Sixteen Questions About a Binder for a Glutathione S-Transferase C-Terminal Domain-Containing ProteinThe target is a glutathione S-transferase C-terminal domain-containing protein from Pseudomonadota, and the binder is a small designed protein.

Target sequence: MAYMVAFEIHPLNNLRVLNRLGTQFDADDDAVAQWFVHWVTATFDPLEAMLAGSRETGQFCHGDAPTLADICLYSQIWNNQRFSIPIETWPTIARIFSDLDGLPGFRNAAPPNQPDAE
Starting binder sequence: SSFFEELAEEFLSALKKYSDYSEEELERAEEEFLEAFEDLLEENGGPEDEDEAIAVLVRAFIKFFSRNPGLPTNPLFFLALLAA

Backbone model:
């Protein structure tokens, strides 16, 4: 059947399809959460190994000053909280997040500290 | 162009290089990111100092990632951002 265009959607594209279905067709929130947890784990496990093993890792992802990588990591971790993913699974990432959260710019951006915290 | 425009350009370049998004999906992601960034700047009336500027930028990224929950999906994406 020509509907098998979805068959060409790879596993990463399945997450994008699930997100659209959730907004348009009210798909099961559990299914979206399970896909989200899967992909976060698949990304963060090797990222943790790289950060823990790299001599370039300092207070932050690369040395002792935050970069775009730290901004993206900080932002992703806050979105992980929507799905109750424990950050303690990744100790180096958890330490970097804690150090970033100590910076005024990052802390002020955190969802709980915004005027419209929904 | 400003510091924030340069960072946005670097981020979108990394998405193009390390994601499996189609060209159409990348264009939509770019539009969505820039819209979120502009909306936050307008709401705050522009940043007063460096810490406020950082907060606006981080809020834009948080908003973008909440709408694209599968990103980033490649750990090399994060490390490439550090190398740039």
């Amino acid at each position: 059947m020509a509907y098998m265009v979805a068959f060409e959607i790879h596993p990463l594209n399945n997450l994008r399809v699930l997100n659209r279905l959730g907004t348009q067709f009210d798909a099961d929130d559990d299914a979206v959460a399970q896909w989200f947890v899967h992909w976060v784990t698949a990304t963060f496990d090797p990222l943790e190994a790289m950060l823990a093993g790299s001599r370039e890792t300092g207070q932050f992802c690369h040395g002792d000053a935050p970069t775009l990588a730290d901004i993206c990591l900080y932002s992703q971790i806050w979105n992980n909280q929507r799905f109750s993913i424990p950050i303690e699974t990744w100790p180096t990432i958890a330490r970097i997040f804690s150090d970033l959260d100590g910076l005024p710019g990052f802390r002020n951006a955190a969802p709980p500290n915004q005027p419209d915290a929904e | 162009s400003s510091f924030f425009e340069e960072l946005a350009e670097e981020f979108l370049s990394a998405l193009k290089k390390y994601s499996d998004y189609s060209e159409e999906e990348l264009e939509r992601a770019e539009e969505e990111f820039l819209e979120a960034f502009e909306d936050l700047l307008e709401e705050n009336g522009g940043p007063e100092d460096e810490d406020e500027a950082i907060a606006v930028l981080v809020r834009a990224f948080i908003k973008f990632f909440s709408r694209n929950p599968g990103l980033p999906t490649n750990p090399l994406f994060f490390l490439a951002l550090l190398a740039a």

Every structure and every binding effect described here is computed, not measured in a laboratory.

1. Q: The incumbent is the starting design. Its Phe61, in helix 3, packs against the target's Leu68, Ile71 and Cys72. Is the interaction with the target likely to be reinforced by the mutation phenylalanine 61 to isoleucine?
A: Yes, it is predicted to be plainly reinforced, and the mutation is carried forward. Ile61 now packs on the target's Ser75, while the binder's Leu57 picks up target Ile71. Perhaps the smaller side chain lets its neighbours sit better.

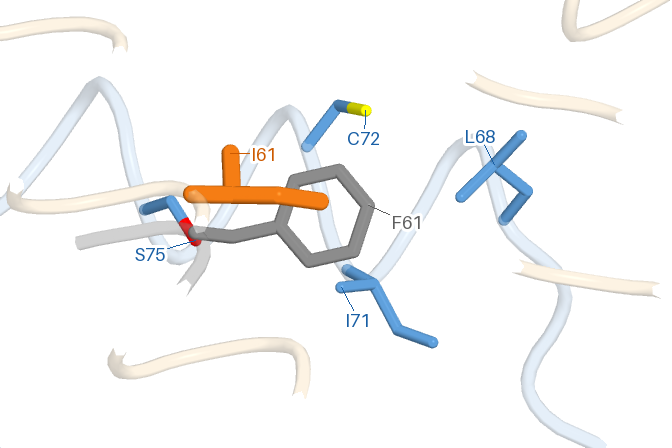
Phenylalanine 61 to isoleucine, with the old side chain in gray, the new one in orange and the target's Leu68, Ile71, Cys72 and Ser75 in blue. Dashes in these pictures mark polar contacts in a single prediction; the text counts only contacts that most of the models share.

2. Q: Pro72, in the loop before helix 4, packs on target Gln76. In helix 4, Pro75 packs on target Thr43, and Leu81 on target Leu68, Ala69 and Cys72. Should proline 72 to threonine, proline 75 to valine and leucine 81 to phenylalanine together be considered a gain-of-binding variant?
A: No, the candidate is predicted to lose a great deal of binding, and the incumbent stays. Thr72 does hydrogen-bond to target Gln76, but Phe81 finds no steady partner and the whole binder shifts. The binder's Thr73 also loses its contacts with target Trp39, Val40 and Thr43. A bulkier Phe81 may fit poorly, though the three mutations cannot be separated.

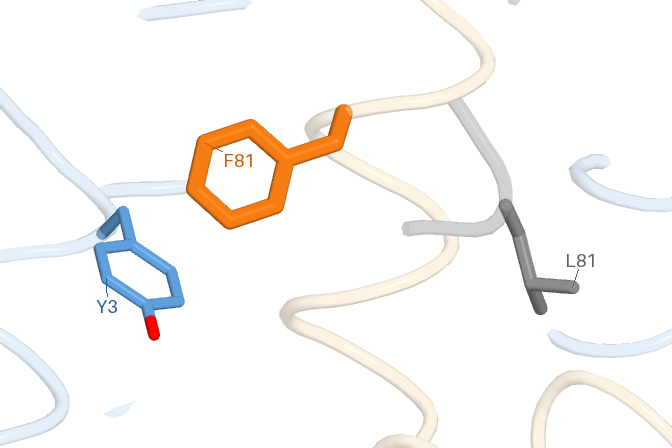
Leucine 81 to phenylalanine, near the target's Tyr3, with the old binder laid onto the new pose.

3. Q: In helix 1, Leu7 lightly touches target Leu68 and Ile71, and Phe11 packs on Leu68 and Cys72. In helix 2, Glu25 forms a salt bridge with target Arg16. Would leucine 7 to isoleucine, phenylalanine 11 to leucine and glutamate 25 to aspartate be a step backward for this binder?
A: Yes, binding is predicted to worsen, so none of the three is kept. Ile7 and Leu11 make only light contacts, and Asp25 makes no steady one. Aspartate's shorter side chain may fall short of Arg16, but the blame could lie with any of them.

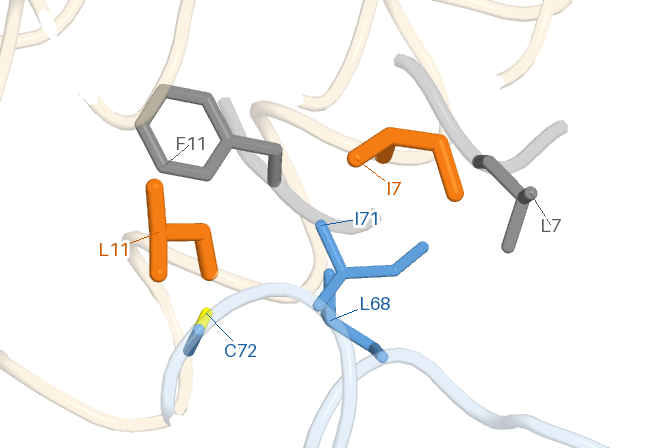
Leucine 7 to isoleucine and phenylalanine 11 to leucine, beside the target's Leu68, Ile71 and Cys72.

4. Q: Glu43, in helix 2, has no steady target contact. Ile61 packs on target Ser75, and Phe77, in helix 4, on target Cys72. Do glutamate 43 to leucine, isoleucine 61 to phenylalanine and phenylalanine 77 to serine strengthen or weaken the complex with the target?
A: They weaken it severely, by prediction, and the incumbent stands. The model no longer places the binder with confidence, so new contacts cannot be read. Serine offers far less greasy surface than phenylalanine, which may be part of the cost.

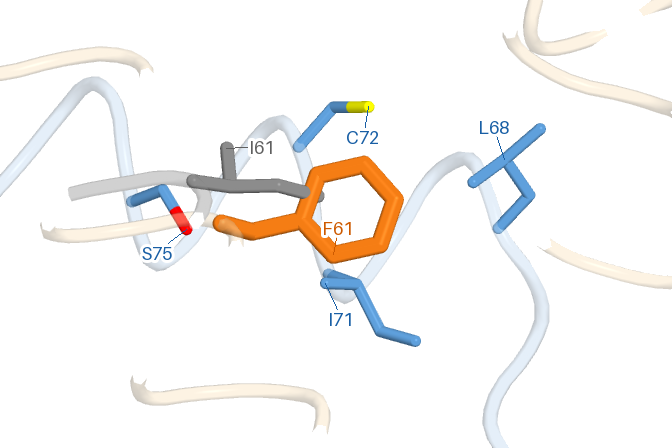
Isoleucine 61 to phenylalanine, beside the target's Leu68, Ile71, Cys72 and Ser75.

5. Q: Glu10, in helix 1, packs on target Leu68. Gly70, in the loop before helix 4, and Ala84, at the chain's end, have no steady target contact. Is the interaction likely to be reinforced by glutamate 10 to glutamine, glycine 70 to aspartate and alanine 84 to serine?
A: Yes, a plain reinforcement is predicted, and all three mutations join the incumbent. Asp70 now packs on target Leu15, while Gln10 only grazes Leu68 and Ser84 still touches nothing steadily. Elsewhere, the binder's Phe65 gains contacts with target Asn79. Glycine has no side chain to offer, so Asp70 may help, but the credit is shared.

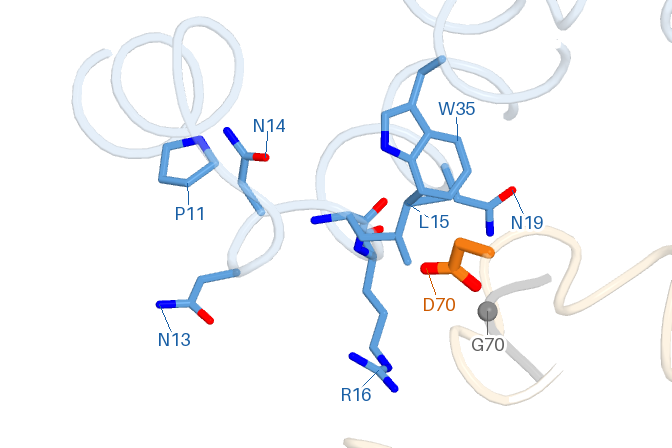
Glycine 70 to aspartate, near the target's Leu15, Arg16 and Asn19.

6. Q: Three helix 3 residues change. Leu57 packs on target Ile71, Lys63 lightly touches Asp116, and Phe65 packs on Ser75, Gln76 and Asn79, with a backbone hydrogen bond to Asn79. Should leucine 57 to isoleucine, lysine 63 to alanine and phenylalanine 65 to histidine be considered a gain-of-binding variant?
A: No, a large loss of binding is predicted, and the incumbent is unchanged. No trustworthy placement emerges, so the new contacts are unknown. Histidine is more polar than phenylalanine and may suit this site less, but the mutations arrive together.

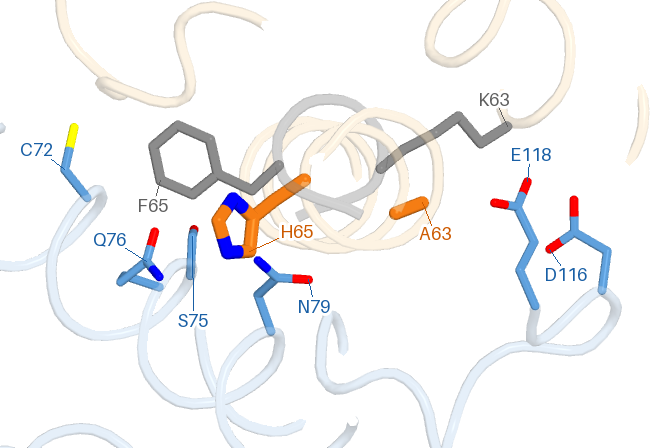
Lysine 63 to alanine and phenylalanine 65 to histidine, near the target's Ser75, Gln76, Asn79 and Asp116, with the variant laid onto the earlier design's pose.

7. Q: Asp20, in the loop between helices 1 and 2, brushes target Arg16. Phe65 packs on target Ser75, Gln76 and Asn79, and Asp70 on Leu15. Would aspartate 20 to asparagine, phenylalanine 65 to lysine and aspartate 70 to glutamate be a step backward?
A: Yes, binding is predicted to worsen greatly, and the incumbent holds. Lys65 hydrogen-bonds to target Gln76, and Glu70 reaches Arg16, yet these new contacts do not rescue the candidate. Replacing an aromatic ring with a charged chain is a plausible cost, not an isolated one.

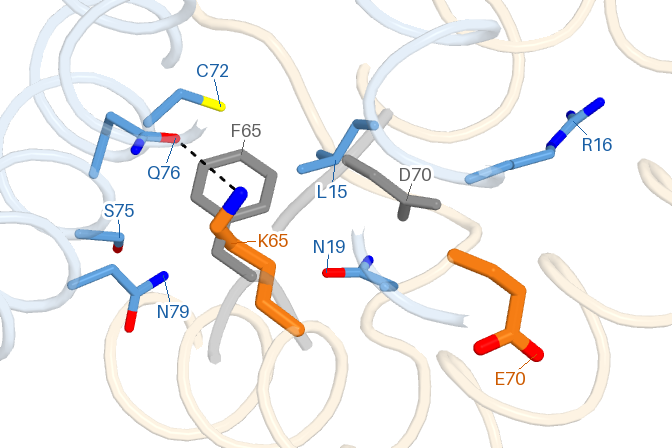
Phenylalanine 65 to lysine and aspartate 70 to glutamate, near the target's Leu15, Arg16, Gln76 and Asn79.

8. Q: Leu26, in helix 2, has no steady target contact. Ser66, in helix 3, makes a backbone hydrogen bond to target Arg82, and Leu82, in helix 4, packs on Leu47, Met50, Leu51 and Cys61. Do leucine 26 to alanine, serine 66 to arginine and leucine 82 to methionine strengthen or weaken the complex?
A: They strengthen it plainly, by prediction, and all three are carried forward. Arg66 hydrogen-bonds to target Asn79 and packs on Arg82 despite the like charge. Met82 packs on Leu47, Ala69 and Leu73, with a backbone hydrogen bond to His62. The binder's Asp20 also gains a salt bridge with target Arg16. Arginine's longer reach may help, but no single mutation earns the credit.

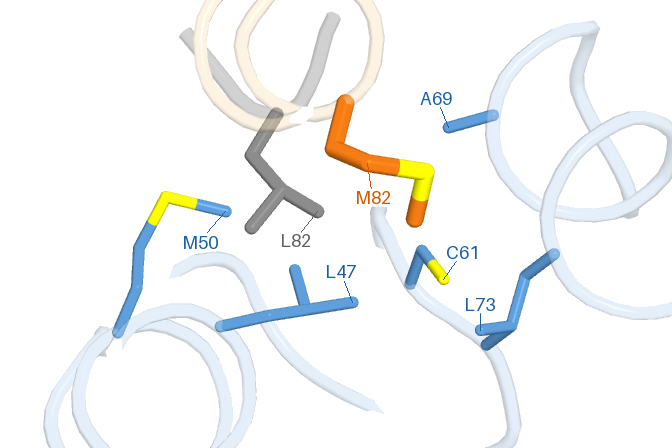
Leucine 82 to methionine, among the target's Leu47, Met50, Cys61, Ala69 and Leu73, with the old binder laid onto the new pose.

9. Q: Phe65 now packs on target Cys72. Is the interaction likely to be reinforced by phenylalanine 65 to tryptophan alone?
A: No, it is predicted to be undermined, and phenylalanine stays. Trp65 packs on target Ser75 and Gln76 instead, while the binder's Asp20 loses its salt bridge with target Arg16 and Val58 its backbone hydrogen bond to Ser75. The larger ring system may disturb the fit around it.

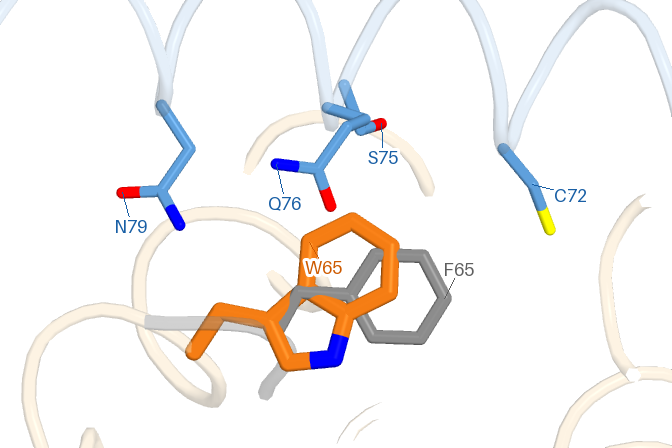
Phenylalanine 65 to tryptophan, near the target's Cys72, Ser75, Gln76 and Asn79.

10. Q: Glu38, in helix 2, has no steady target contact, and Phe65 packs on target Cys72. Thr73, in the loop before helix 4, packs on Leu15, Phe36, Trp39 and Val40, with a backbone hydrogen bond to Thr43. Should glutamate 38 to alanine, phenylalanine 65 to tryptophan and threonine 73 to serine be considered a gain-of-binding variant?
A: No, it is predicted to lose binding heavily, and the incumbent remains. The binder shifts, Trp65 packs only on target Gln76, and Ser73 merely grazes Trp39 and Gln76. The tryptophan is unfavorable by itself, so it probably contributes here too.

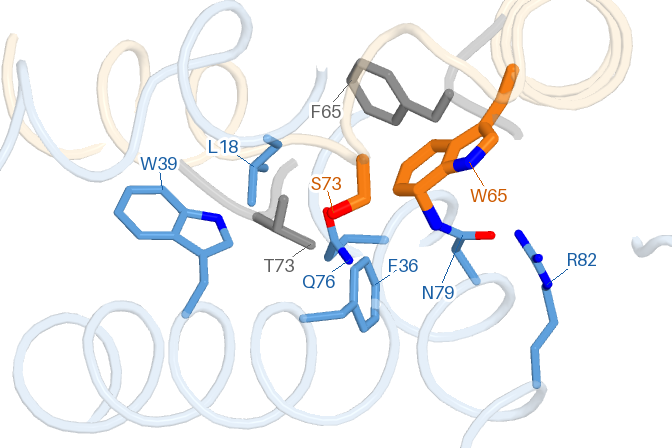
Phenylalanine 65 to tryptophan and threonine 73 to serine, near the target's Phe36, Trp39, Gln76 and Asn79, with the old binder laid onto the new pose.

11. Q: Arg66 hydrogen-bonds to target Asn79, Thr73 packs against Leu15, Phe36, Trp39 and Val40, and Met82 packs on Leu47, Ala69 and Leu73. Would arginine 66 to serine, threonine 73 to serine and methionine 82 to leucine be a step backward?
A: Yes, binding is predicted to worsen, and the incumbent keeps its residues. Ser66 only brushes target Asn79, and Ser73 keeps Trp39 and the backbone bond to Thr43. Leu82 packs on Met50, Leu51, Cys61 and Ala69. Serine's short side chain may give up arginine's reach, though the effects are mixed together.

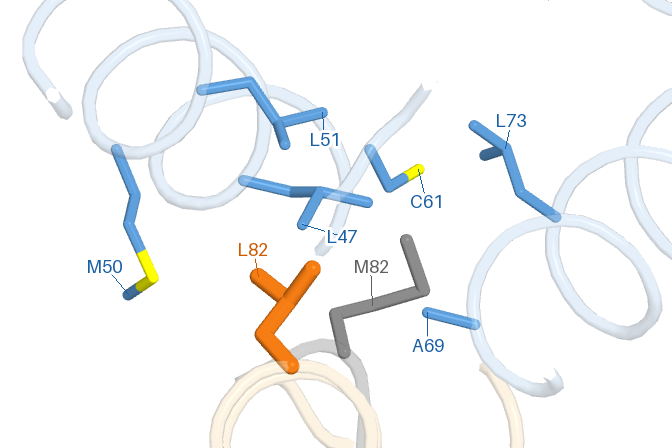
Methionine 82 to leucine, among the target's Leu47, Met50, Leu51, Cys61, Ala69 and Leu73.

12. Q: Asp20 forms a salt bridge with target Arg16, Lys63 has no steady target contact, and Ala83, in helix 4, lightly touches Met50 and His62. Do aspartate 20 to glycine, lysine 63 to arginine and alanine 83 to arginine strengthen or weaken the complex?
A: They do neither, by prediction, and the incumbent is retained. Gly20 loses the salt bridge, Arg63 gains nothing steady, and Arg83 packs on target Met50. That new packing may offset the lost charge pair, but the contacts do not settle it.

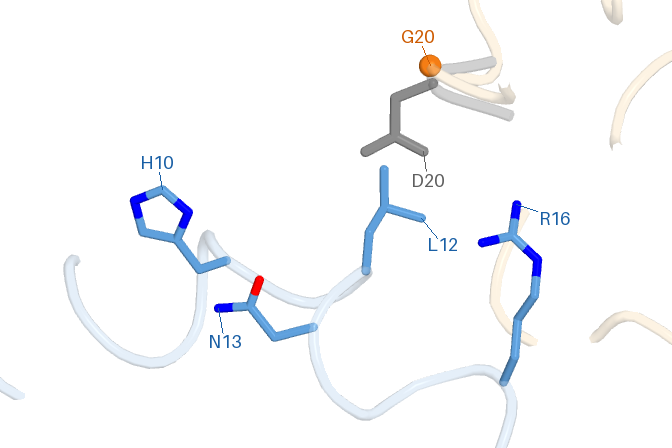
Aspartate 20 to glycine, near the target's His10, Leu12, Asn13 and Arg16.

13. Q: Thr73 packs on target Leu15, Phe36, Trp39 and Val40, and its backbone bonds to Thr43. Is the interaction likely to be reinforced by threonine 73 to serine alone?
A: No, it is predicted to be undermined, so threonine stays. Ser73 keeps target Trp39 and the backbone bond to Thr43 but loses the other packing. Serine lacks threonine's methyl group, which probably matters in this greasy pocket.

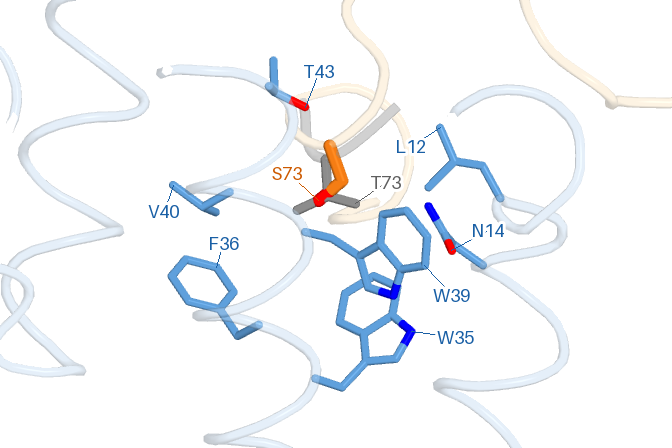
Threonine 73 to serine, near the target's Phe36, Trp39, Val40 and Thr43.

14. Q: In helix 3, Leu57 packs on target Ile71, Val58 on Tyr74, Phe106 and Ala109, and Arg66 hydrogen-bonds to Asn79. Should leucine 57 to methionine, valine 58 to histidine and arginine 66 to leucine be considered a gain-of-binding variant?
A: No, a large loss of binding is predicted, and the incumbent stands. The modelled placement is too uncertain to read new contacts. Histidine is more polar than valine and may sit badly by Phe106 and Ala109, while Leu66 cannot hydrogen-bond through its side chain.

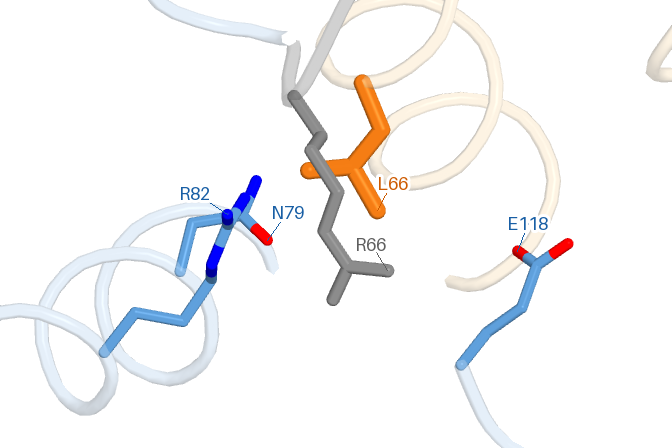
Arginine 66 to leucine, near the target's Asn79, Arg82 and Glu118, with the variant laid onto the earlier design's pose.

15. Q: Gln10 grazes target Leu68. Ile62, in helix 3, packs on Ser75, Trp78 and Pro111, with a backbone hydrogen bond to Asn79. Phe78, in helix 4, packs on Thr43, Phe44, Leu47 and Cys72. Would glutamine 10 to glutamate, isoleucine 62 to leucine and phenylalanine 78 to leucine be a step backward?
A: Yes, binding is predicted to worsen, and none is adopted. Glu10 packs on target Leu68 and Leu62 keeps its packing but not its backbone bond, while Leu78 holds only Thr43. Losing the aromatic ring at 78 is a likely, though unproven, contributor.

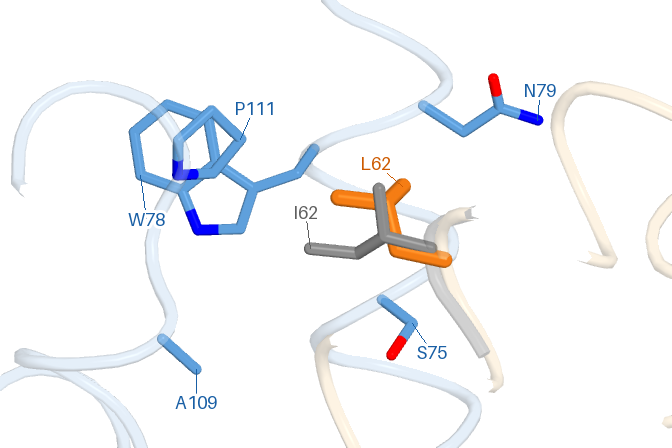
Isoleucine 62 to leucine, near the target's Ser75, Trp78, Asn79, Ala109 and Pro111.

16. Q: Phe11 packs on target Leu68 and Cys72, Ile61 on Cys72 and Ser75, and Phe78 on Thr43, Phe44, Leu47 and Cys72. Do phenylalanine 11 to tyrosine, isoleucine 61 to arginine and phenylalanine 78 to methionine strengthen or weaken the complex?
A: They weaken it greatly, by prediction, and the incumbent is kept. Tyr11 holds its contacts, and Arg61 even adds a hydrogen bond to target Ser75. Met78, however, trades Thr43, Phe44 and Leu47 for Leu73. A charged arginine beside greasy neighbours may also cost binding.

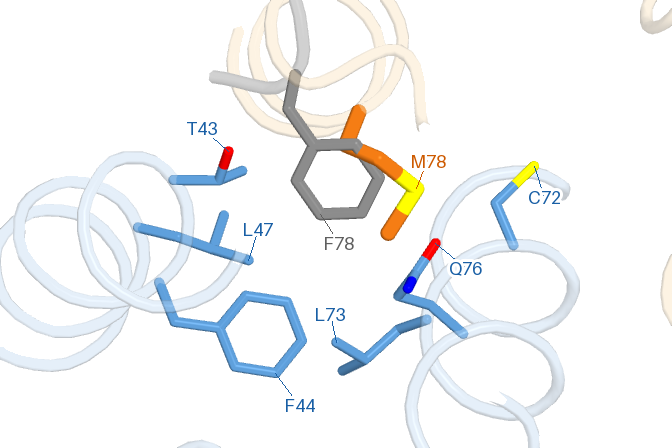
Phenylalanine 78 to methionine, near the target's Thr43, Phe44, Leu47, Cys72 and Leu73.

The overall best is the eighth candidate, predicted to bind far more strongly than the starting design.

Final binder sequence: SSFFEELAEQFLSALKKYSDYSEEEAERAEEEFLEAFEDLLEENGGPEDEDEAIAVLVRAIIKFFRRNPDLPTNPLFFLALMAS

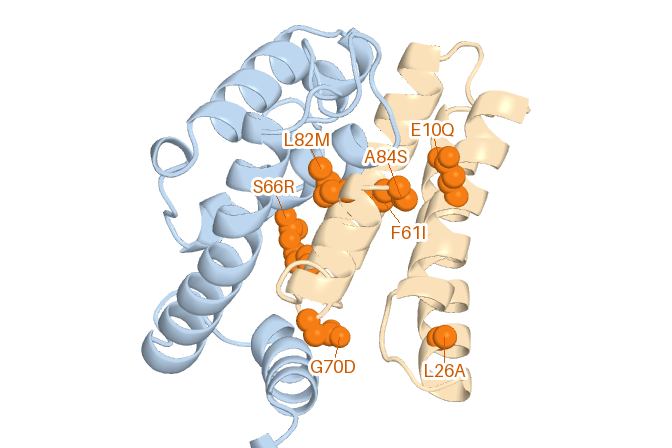
The whole final complex, with the target in pale blue, the binder in pale orange and the side chains that differ from the start as orange spheres.

What does this target want from a binder? The predictions favor a greasy face on helices 3 and 4, set against the target's Leu47, Cys72, Tyr74 and Phe106. Position 61 favors isoleucine over phenylalanine, a preference seen in isolation. Position 65 favors phenylalanine: tryptophan alone is worse, and histidine and lysine appear only in failing groups. Position 73 favors threonine, since serine alone costs binding. Phenylalanine at 11 and 78, valine at 58 and isoleucine at 62 also look worth keeping, but their replacements were tested only in company.

Around the rim, polar and charged side chains have a place. Arg66 can reach target Asn79, and Asp70 sits near Leu15 and Arg16, though both arrived with other mutations. Glu25 pairs with target Arg16. So does Asp20, but a group that removed it came out even, so that pair may be dispensable. The predictions advise against polar or charged replacements within the greasy face, extra bulk at 65, and trimming Thr73. New contacts alone are no guarantee: several weaker candidates gained some.